Designing a minibinder against the MHD domain of human coatomer subunit delta

The target was the MHD domain of human coatomer subunit delta: MESVHMKIEEKITLTCGRDGGLQNMELHGMIMLRISDDKYGRIRLHVENEDKKGVQLQTHPNVDKKLFTAESLIGLKNPEKSFPVNSDVGVLKWRLQTTEESFIPLTINCWPSESGNGCDVNIEYELQEDNLELNDVVITIPLPSGVGAPVIGEIDGEYRHDSRRNTLEWCLPVIDAKNKSGSLEFSIAGQPNDFFPVQVSFVSKKNYCNIQVTKVTQVDGNSPVRFSTETTFLVDKYEIL

The starting design was a helical minibinder of 63 residues: MTFEEKVEVIGEWVADGPERSFRIVYRWAENDPKQFQQFVDWYDLTDEEVEKLKEILEEYKNR

Structure prediction before any mutation:
């Protein structure tokens, strides 16, 4: 971790209908800057924005918006001032809001079917972008109370039955281009409505939008500064209702 | 920029939302005078605005 360190954090919120369709998707991203050595307080961040998803960008009020718009640089309005040291400060934000289904990074479909006195439930995931790597994926399906454990059929990945919470957790340590799709089948007493809402969580070290800091320079003389970056893309809330 | 606008910016940009942002600022005001002064300078708060802000921060005393 260098004396100039950036945290890039994206949070996604999705609501989908059980019959398909995206009701709402929101993504919020931010670059937080942390400087631990005050000799690097007067710097500029060079941003490459290759976003194709149509995000809206906003600079912090102390950042020179004209400089950012014209040159893709994050620098203070007053170049003689320093960024704060030993604290995280937000410098750039972006936001996306959409109902376009093609923007969903990981789709989940759940099909319960009545069979005798119970239900056969089929769940599938599909990764929609090959360059994403989703870690610690958990797909949580509610179960009816008082009916015993689900009988697991075909499964990609692992499962955990939480009898205290009446949930079936479908766990995939990694979803990437090598396992872009997968399925889970189980049977349990219940009715189709019992298995909604389905909840999804994941984290990734690759941000969803193609926005990156590629270079840091000093205000004086434009000399390069070593920097480090930490990227997190995670789910705030993802439900299939 | 008005005081009300500064409060909004503080809530949006110190952390990822006003609850966490004002909790952090409260802790600086109580425990870290160097960080608090940098924060005051960063948001161009006047002495009067600092006193007004401290009234708001009292809501975050135990959070």
């Amino acid at each position: 971790m260098e004396s100039v360190h950036m945290k890039i954090e994206e949070k996604i919120t999705l609501t989908c209908g059980r019959d398909g369709g995206l009701q709402n998707m929101e993504l919020h991203g931010m670059i937080m800057l942390r400087i631990s050595d005050d000799k690097y307080g007067r710097i500029r961040l060079h941003v490459e924005n290759e976003d194709k998803k149509g995000v809206q960008l906003q600079t912090h009020p102390n950042v020179d918006k004209k400089l950012f718009t014209a040159e893709s640089l994050i620098g203070l309005k007053n170049p003689e001032k320093s960024f704060p040291v030993n604290s995280d400060v937000g410098v750039l934000k972006w936001r996306l809001q959409t109902t376009e289904e093609s923007f969903i990074p990981l789709t989940i479909n759940c099909w319960p079917s009545e069979s005798g006195n119970g239900c056969d439930v089929n769940i599938e995931y599909e990764l929609q972008e090959d360059n994403l790597e989703l870690n610690d994926v958990v797909i949580t399906i509610p179960l009816p109370s008082g009916v015993g454990a689900p009988v697991i059929g075909e499964i990609d990945g692992e499962y955990r039955h939480d009898s205290r919470r009446n949930t079936l957790e479908w766990c995939l340590p990694v979803i990437d281009a090598k396992n872009k799709s997968g399925s889970l089948e189980f049977s349990i007493a219940g009715q189709p409505n019992d298995f909604f809402p389905v909840q999804v969580s994941f984290v990734s070290k690759k941000n969803y939008c193609n926005i990156q800091v590629t270079k840091v320079t000093q205000v004086d003389g434009n000399s390069p500064v070593r920097f480090s970056t930490e990227t997190t893309f995670l789910v705030d809330k993802y439900e299939i209702l | 920029m008005t005081f009300e606008e500064k409060v909004e910016v503080i809530g949006e940009w110190v952390a990822d939302g006003p609850e966490r942002s004002f909790r952090i600022v409260y802790r600086w005001a109580e425990n870290d005078p160097k960080q608090f002064q940098q924060f005051v300078d960063w948001y161009d708060l006047t002495d009067e605005e600092v006193e007004k802000l401290k009234e708001i921060l009292e809501e975050y005393k135990n959070r």

The site combined strands and loops. Binder Trp13, on helix 1, lay against target residues Gln58 to Pro61 and Gly90 to Lys93, while binder Trp42, on helix 3, sat among target His60, Asn62, Leu76, Phe83 and Pro84. Binder Asp16 and Asp44 formed salt bridges with target Lys11 and Lys81, respectively. All structures and binding outcomes here were computed, and none was measured experimentally.

The first candidate changed binder Glu12 to Asn, Val14 to Ile and Trp42 to Thr. The first two had only grazed the target, whereas Trp42 occupied the pocket around target Leu76 and Phe83. It ranked far below the start and could not be placed reliably on the target. Threonine was probably too small to replace the ring, although the mutations were not tested separately.

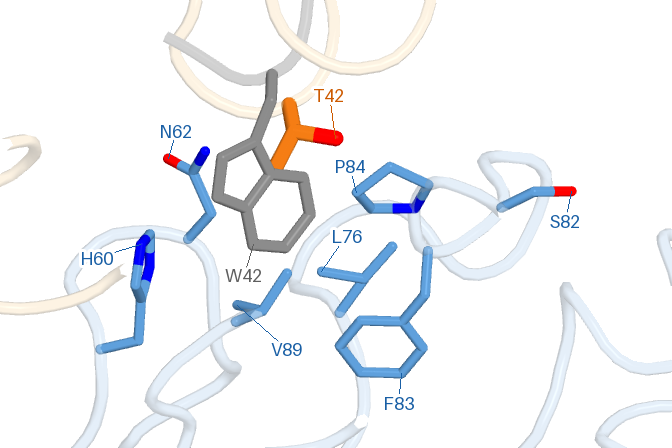
Binder Trp42 to Thr near target His60, Leu76 and Phe83, with the old side chain in gray, the new one in orange and target residues in blue. Throughout, dashed lines are the polar contacts of just the one model drawn; the text follows the consensus of the predictions, so the two can differ.

The next candidate changed Trp28 to Gln, Trp42 to Phe and Val50 to Ala. Trp28 had brushed target Ser87, Trp42 held its pocket, and Val50 had no lasting contact. This ranked slightly higher and became the incumbent, the design on which further mutations were made. Phe42 kept the pocket contacts, adding target Val89 and a backbone hydrogen bond to target Lys81, and the backbone of binder Glu12 bonded to target Lys93. A phenyl ring seemed sufficient for this largely hydrophobic pocket, though the gain belonged to the whole set.

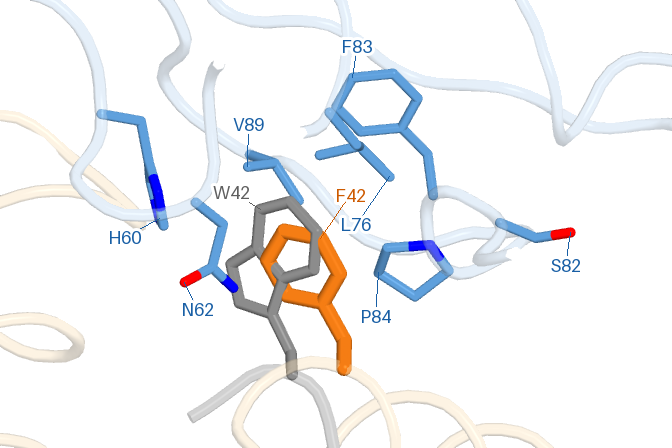
Binder Trp42 to Phe among target His60, Leu76, Phe83, Pro84 and Val89.

On that background came Gln28 to Trp, Gln38 to Glu and Asp44 to Glu. Gln28 had skimmed the area around target Ser87, Gln38 lay on target Pro84 and bonded to the Val85 backbone, and Asp44 paired with target Lys81. The combination was expected to hurt binding. Trp28 rested on Ser87 and Glu44 kept the salt bridge, but Glu38 lost its hydrogen bond, and binder Asp16 parted from target Lys11. One plausible cause was that a carboxylate cannot donate a hydrogen bond as an amide can.

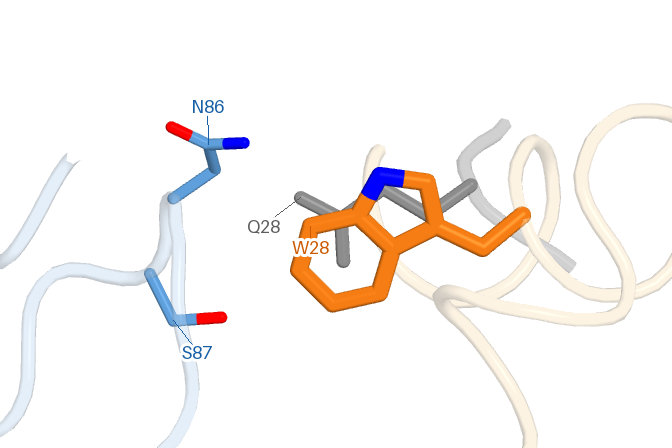
Binder Gln28 to Trp beside target Asn86 and Ser87, with the old binder overlaid on the new pose.

Another candidate combined Glu12 to Ser, Gln38 to Glu and Phe42 to Trp, at residues that had engaged target Lys93, Pro84 and Val85, and the Leu76 pocket. It ranked far lower. The binder adopted a different pose, with Trp42 taking the surface previously held by binder Trp13. Since tryptophan had fitted the Leu76 pocket in the starting design, its size alone seemed an unlikely explanation, and losing the Gln38 hydrogen bond may have contributed.

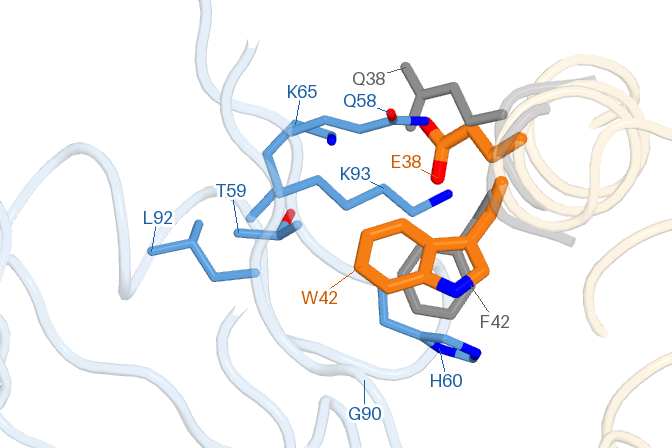
Binder Phe42 to Trp and Gln38 to Glu with target Gln58, His60, Gly90 and Lys93, the old binder overlaid on the new pose.

Trp13 to Leu was tried with Ala15 to Met and Gln28 to Tyr. Trp13 had spanned the patch around target Pro61 and bonded backbone to backbone with Gly90, while the other two made glancing contacts. The mutations were predicted to impair binding severely. Leu13 lay against target Asp88 instead, Met15 reached target Glu9, Lys11 and Met30, and Tyr28 met target Ser87. These additions apparently could not make up for the broad, flat indole.

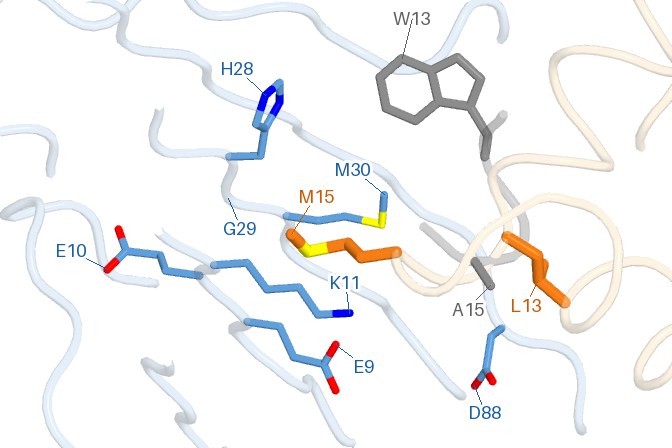
Binder Trp13 to Leu and Ala15 to Met with target Glu9, Lys11, Met30 and Asp88.

Next came Ala15 to Ser, Phe39 to Leu and Asp41 to Glu. Ala15 had lightly touched target Met30 and Met32, Phe39 had grazed target Pro84 and Ser87, and the Asp41 backbone bonded to target Lys81. The candidate ranked higher, and all three mutations were carried forward. Ser15 and Glu41 behaved like their predecessors, Leu39 made no persistent contact, and binder Gln38 gained packing against target Val85. Helix 3 may have settled more comfortably, but the contacts did not clearly explain the gain.

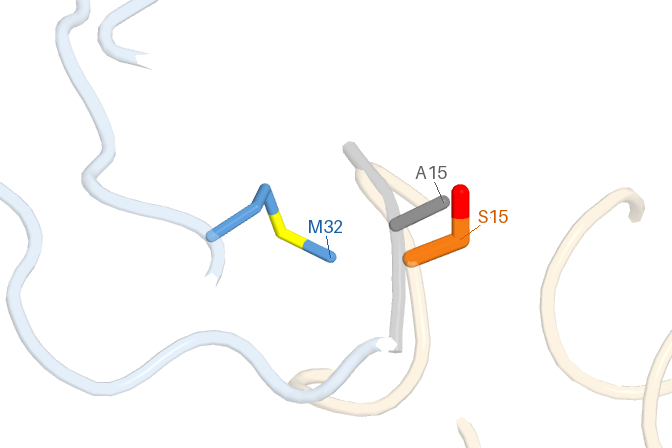
Binder Ala15 to Ser near target Met32.

The following candidate changed Trp13 to Val, Glu41 to Gln and Phe42 to Asn. The two rings had covered the target's Pro61 patch and Leu76 pocket, and Glu41 had the backbone bond to target Lys81. It fell far below the incumbent, with no dependable binding pose. Replacing both aromatics with small side chains probably removed much of the surface that located the binder.

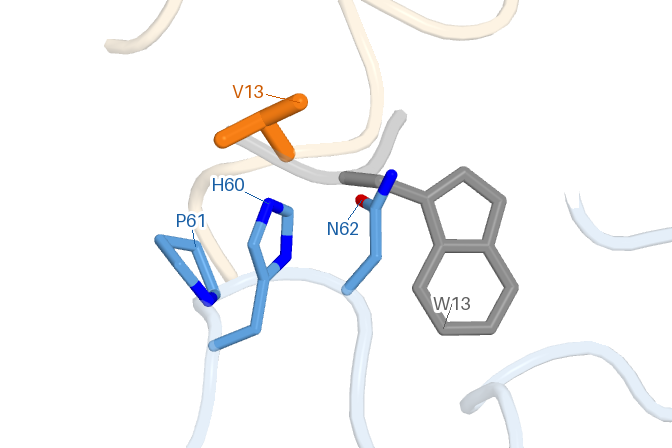
Binder Trp13 to Val with target His60, Pro61 and Asn62, the old binder superimposed on the new pose.

Val7 to Leu, Ser15 to Gly and Gln35 to Val were then made together. Val7 had no regular partner, Ser15 brushed target Met30 and Met32, and Gln35 leaned on target Asn86. Predicted binding was essentially unchanged, so the incumbent stayed. Val35 kept the Asn86 contact, while Leu7 and Gly15 made no steady ones. Contacts gained and lost elsewhere may have balanced out.

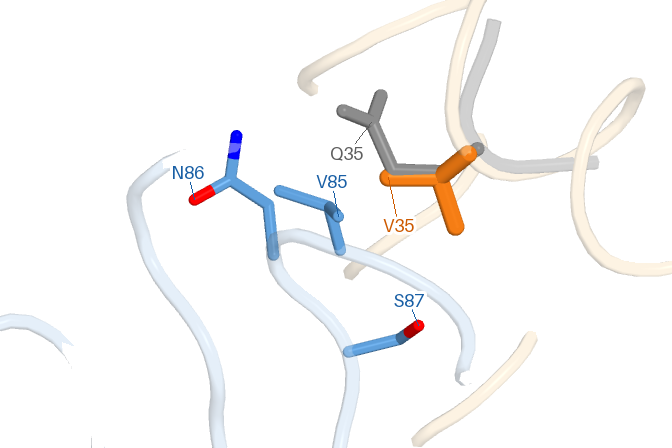
Binder Gln35 to Val beside target Val85, Asn86 and Ser87.

Another set changed Trp13 to Asp, Val14 to Asn and Glu41 to Gln. Trp13 had covered the Pro61 patch, Val14 skimmed target Met32, Asp88 and Val89, and Glu41 bonded to target Lys81. This was expected to hurt binding badly. In a different pose, Asp13 hydrogen-bonded to target His60 and Asn14 to target Asn62, while Gln41 left Lys81. Small polar groups seemed a poor exchange for a buried ring, perhaps because they must shed water to make such bonds.

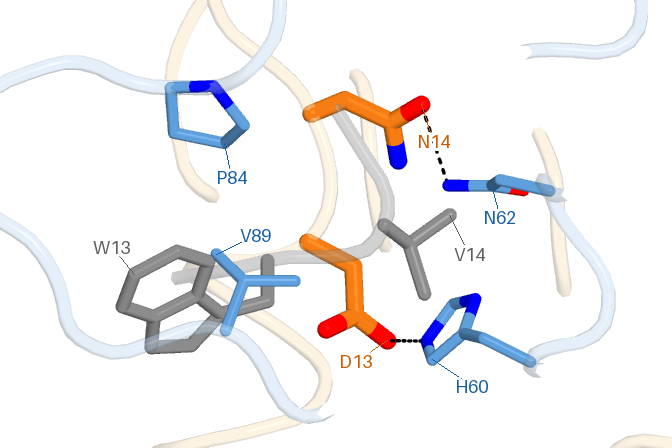
Binder Trp13 to Asp and Val14 to Asn with target His60, Asn62, Pro84 and Val89, the old binder overlaid on the new pose.

Trp13 to His came with Ser15 to Trp and Asp16 to Lys. The old residues had supplied the packing around target Pro61, a light touch on Met30 and Met32, and the salt bridge to Lys11. The candidate ranked much lower. Its pose shifted, putting His13 against target Glu9 and Met32 and Trp15 against target Glu9, Lys11, Thr232 and Leu234, while Lys16 found no stable partner. A tryptophan two positions along apparently could not stand in for Trp13, and the charge reversal may have added to the cost.

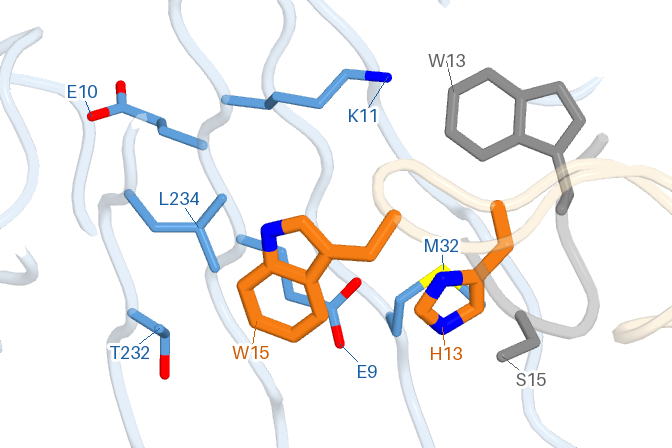
Binder Trp13 to His and Ser15 to Trp with target Glu9, Lys11, Met32 and Leu234, the old binder laid over the new pose.

The next mutations were Glu12 to Asp, Trp13 to Tyr and Gln35 to Tyr, where the binder had contacted target Lys93, the Pro61 patch and Asn86. They were predicted to impair binding greatly. The binder docked differently, with Tyr13 in the target's Leu76 pocket and Tyr35 on target Pro61 and Asn62. The target's ring-binding surfaces seemed able to accept other aromatics, though in a less favorable arrangement.

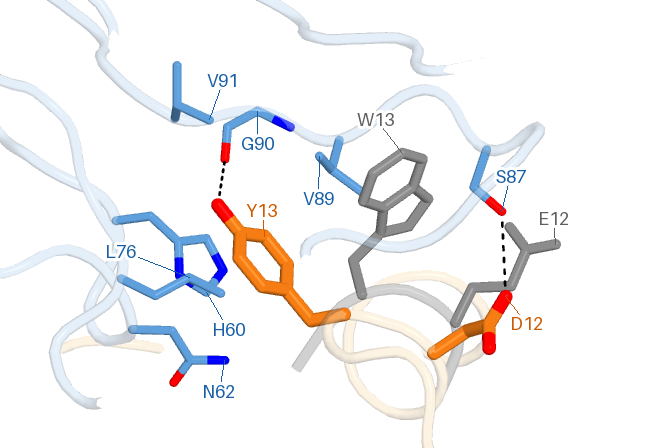
Binder Trp13 to Tyr and Glu12 to Asp with target His60, Leu76, Ser87 and Gly90, the old binder overlaid on the new pose.

A further candidate carried Glu12 to Ser, Phe42 to Trp and Asp44 to Gly. Glu12 had bonded through its backbone to target Lys93, Phe42 filled the Leu76 pocket, and Asp44 paired with target Lys81. It ranked lower than the incumbent. Ser12 kept the backbone bond and added another to Lys93, and Trp42 stayed in the pocket, but Gly44 lost the salt bridge. That loss was a plausible cause, although a more flexible loop or the larger ring could also have mattered.

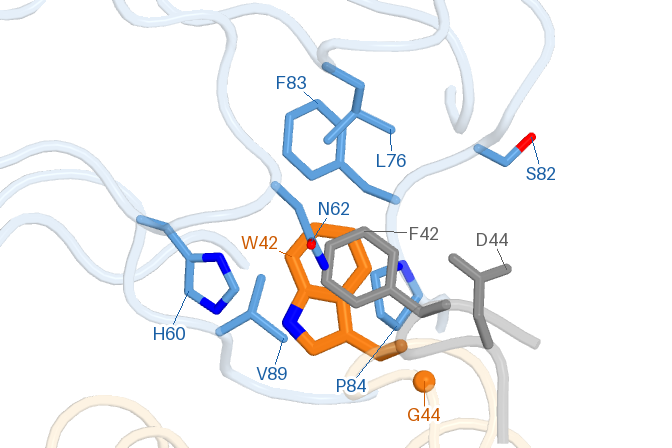
Binder Phe42 to Trp and Asp44 to Gly with target His60, Asn62, Leu76 and Phe83.

Arg20 to Lys, Gln35 to Val and Glu41 to Asp followed. Arg20 had no lasting contact, Gln35 rested on target Asn86, and the Glu41 backbone bonded to target Lys81. Together they were expected to help slightly, and this candidate became the incumbent. The new residues kept the same roles, while binder Val9 gained packing on target His60 and binder Gln28 a hydrogen bond to target Asp88. Both contacts had also appeared in the earlier, neutral Val35 candidate, so they did not fully explain the small gain.

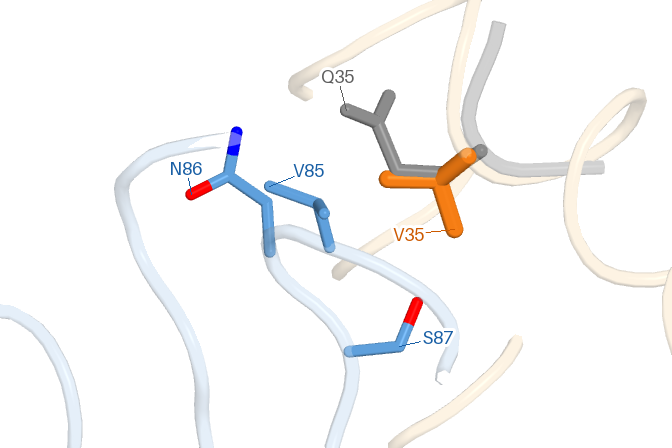
Binder Gln35 to Val alongside target Val85, Asn86 and Ser87.

From there, a candidate changed Trp13 to Asn, Gln28 to Lys and Asp44 to Tyr. These residues had held the target's Pro61 patch, Ser87 and Asp88, and Lys81, respectively. The result ranked far lower. Asn13 moved to target Asp88, Val89 and Gly90, Lys28 came close to the like charge of target Arg34, and Tyr44 lay against Lys81 without a salt bridge. Lost packing and poorer electrostatics probably acted together.

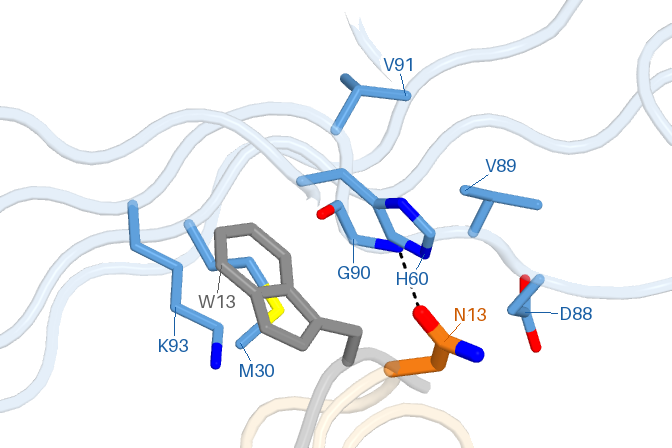
Binder Trp13 to Asn with target His60, Asp88, Val89 and Gly90.

Asp16 to Gln, Gln38 to Phe and Asp44 to Lys were tried next. The aspartates had paired with target Lys11 and Lys81, and Gln38 had bonded to the target Val85 backbone. A large loss of binding was predicted, and no trustworthy pose emerged. Binder Trp13 and Phe42 were both still present, which suggested that the rings needed suitable polar support. A lysine facing Lys81 would also be expected to repel it.

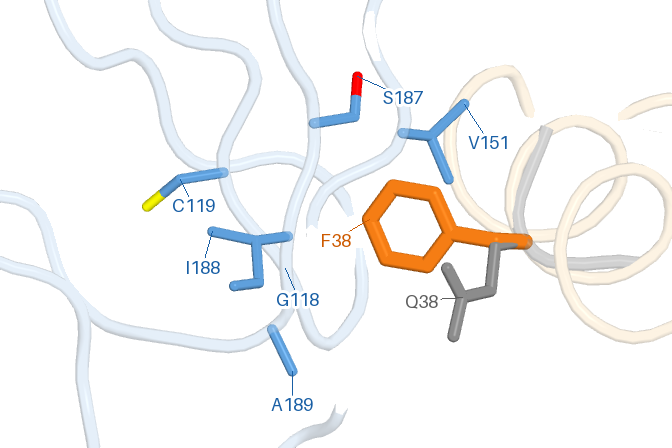
Binder Gln38 to Phe with target Cys119, Val151 and Ile188, the old binder superimposed on the new pose.

Helix 2 then received Ser21 to Ala, Ile24 to Leu and Glu30 to Lys. Of these, only Ile24 had reached the target, brushing Asp88. The candidate ranked about level with the incumbent and was not kept. Leu24 lay more fully against Asp88, and the other two still had no consistent partner. These positions seemed tolerant because they were at or beyond the edge of the interface.

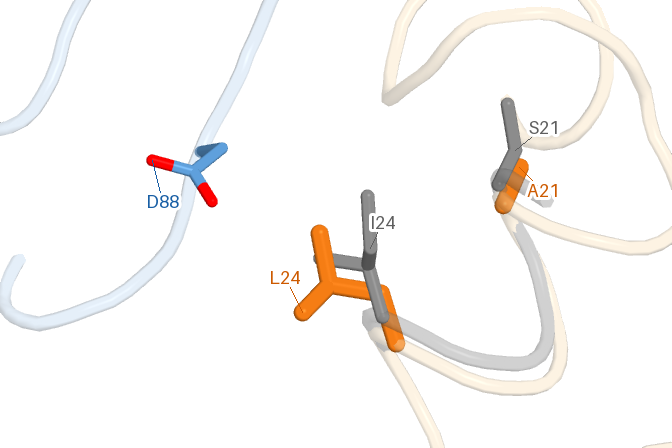
Binder Ile24 to Leu and Ser21 to Ala with target Asp88.

Another candidate combined Met1 to Leu, Trp13 to Tyr and Gln38 to Met. Met1 had grazed target Asn62, Trp13 covered its usual patch, and Gln38 packed against target Pro84 and Val85 with its hydrogen bond. It ranked far lower. Tyr13 stayed in place and bonded to target Gln58 but no longer reached target Val91 or Leu92, while Met38 kept the packing and lost the hydrogen bond. Either loss might have mattered, and their effects could not be separated.

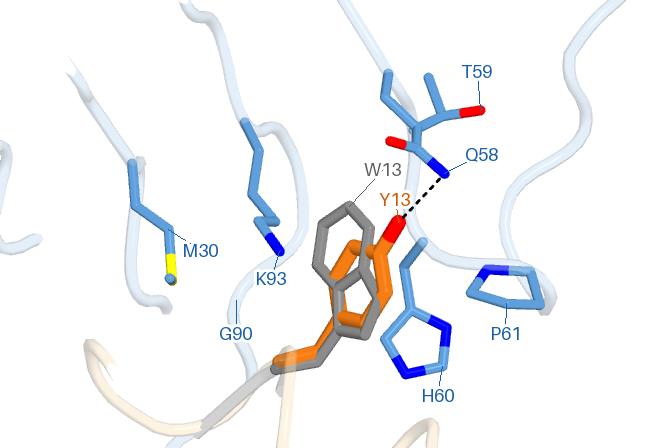
Binder Trp13 to Tyr among target Gln58, His60, Pro61, Gly90 and Lys93.

Val9 to Glu was combined with Gln28 to Trp and Val35 to Gln. Val9 had rested on target His60 and Pro61, Gln28 engaged target Ser87 and Asp88, and Val35 touched target Asn86. The mutations were expected to hurt binding greatly. The pose changed, taking Glu9 to target Val89 and Gly90 and Trp28 to Pro61. Because Trp28 and Gln35 had both been compatible with the starting pose, the likeliest cause was the charge introduced at a close packing contact.

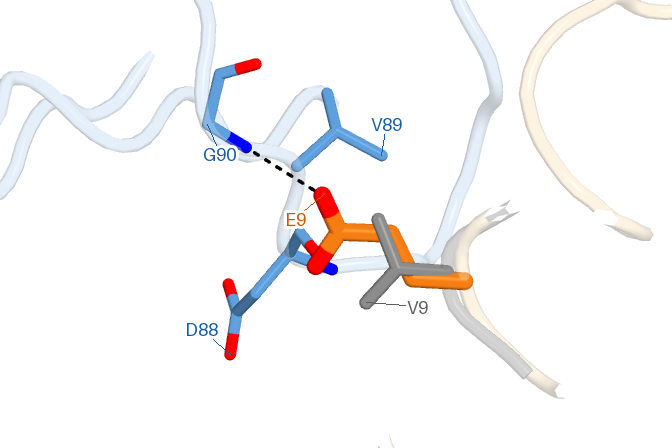
Binder Val9 to Glu with target Asp88, Val89 and Gly90, the old binder overlaid on the new pose.

The best design overall was the candidate that introduced Lys20 and Val35 and restored Asp41: MTFEEKVEVIGEWVSDGPEKSFRIVYRQAENDPKVFQQLVDFYDLTDEEAEKLKEILEEYKNR

It differed from the start by Ala15 to Ser, Arg20 to Lys, Trp28 to Gln, Gln35 to Val, Phe39 to Leu, Trp42 to Phe and Val50 to Ala. It ranked far higher than the start, and its interface was predicted with confidence.

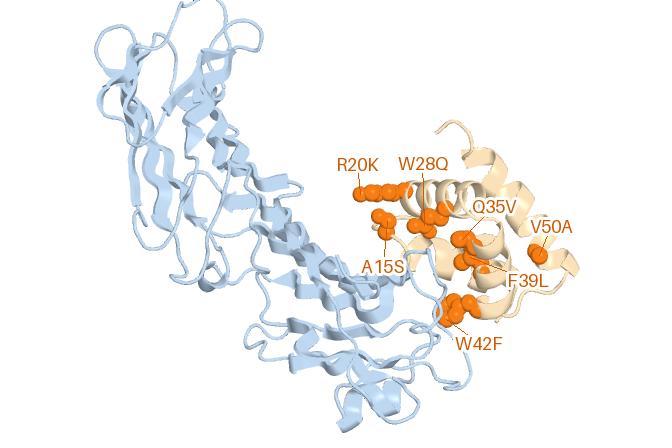
The whole final complex, with the target in pale blue, the binder in pale orange and side chains that differ from the start as orange spheres.

The predictions favored a binder built around two aromatic anchors. One was tryptophan at position 13, spread across target Gln58 to Pro61 and Gly90 to Lys93, with a backbone bond to Gly90. Every candidate that replaced it ranked far lower, even with tyrosine, although each carried other mutations too. The other was a ring at position 42 against target His60, Asn62, Leu76 and Pro84, where tryptophan fitted but the highest-ranked designs had phenylalanine.

Around those anchors, the predictions favored a small hydrophobic residue at binder position 9, a glutamine at 38 bonding to the target Val85 backbone, and aspartates at 16 and 44 facing target Lys11 and Lys81. Binder Gln28 and Val35 suited the target loop from Asn86 to Asp88, and binder Tyr43, which was never varied, bonded to target His60. Positions 12 and 41 contributed through their backbones. The changes to avoid, as far as grouped mutations could show, were shrinking Trp13, removing the ring at 42, placing an acid at 9 or 38, and giving up the salt bridges.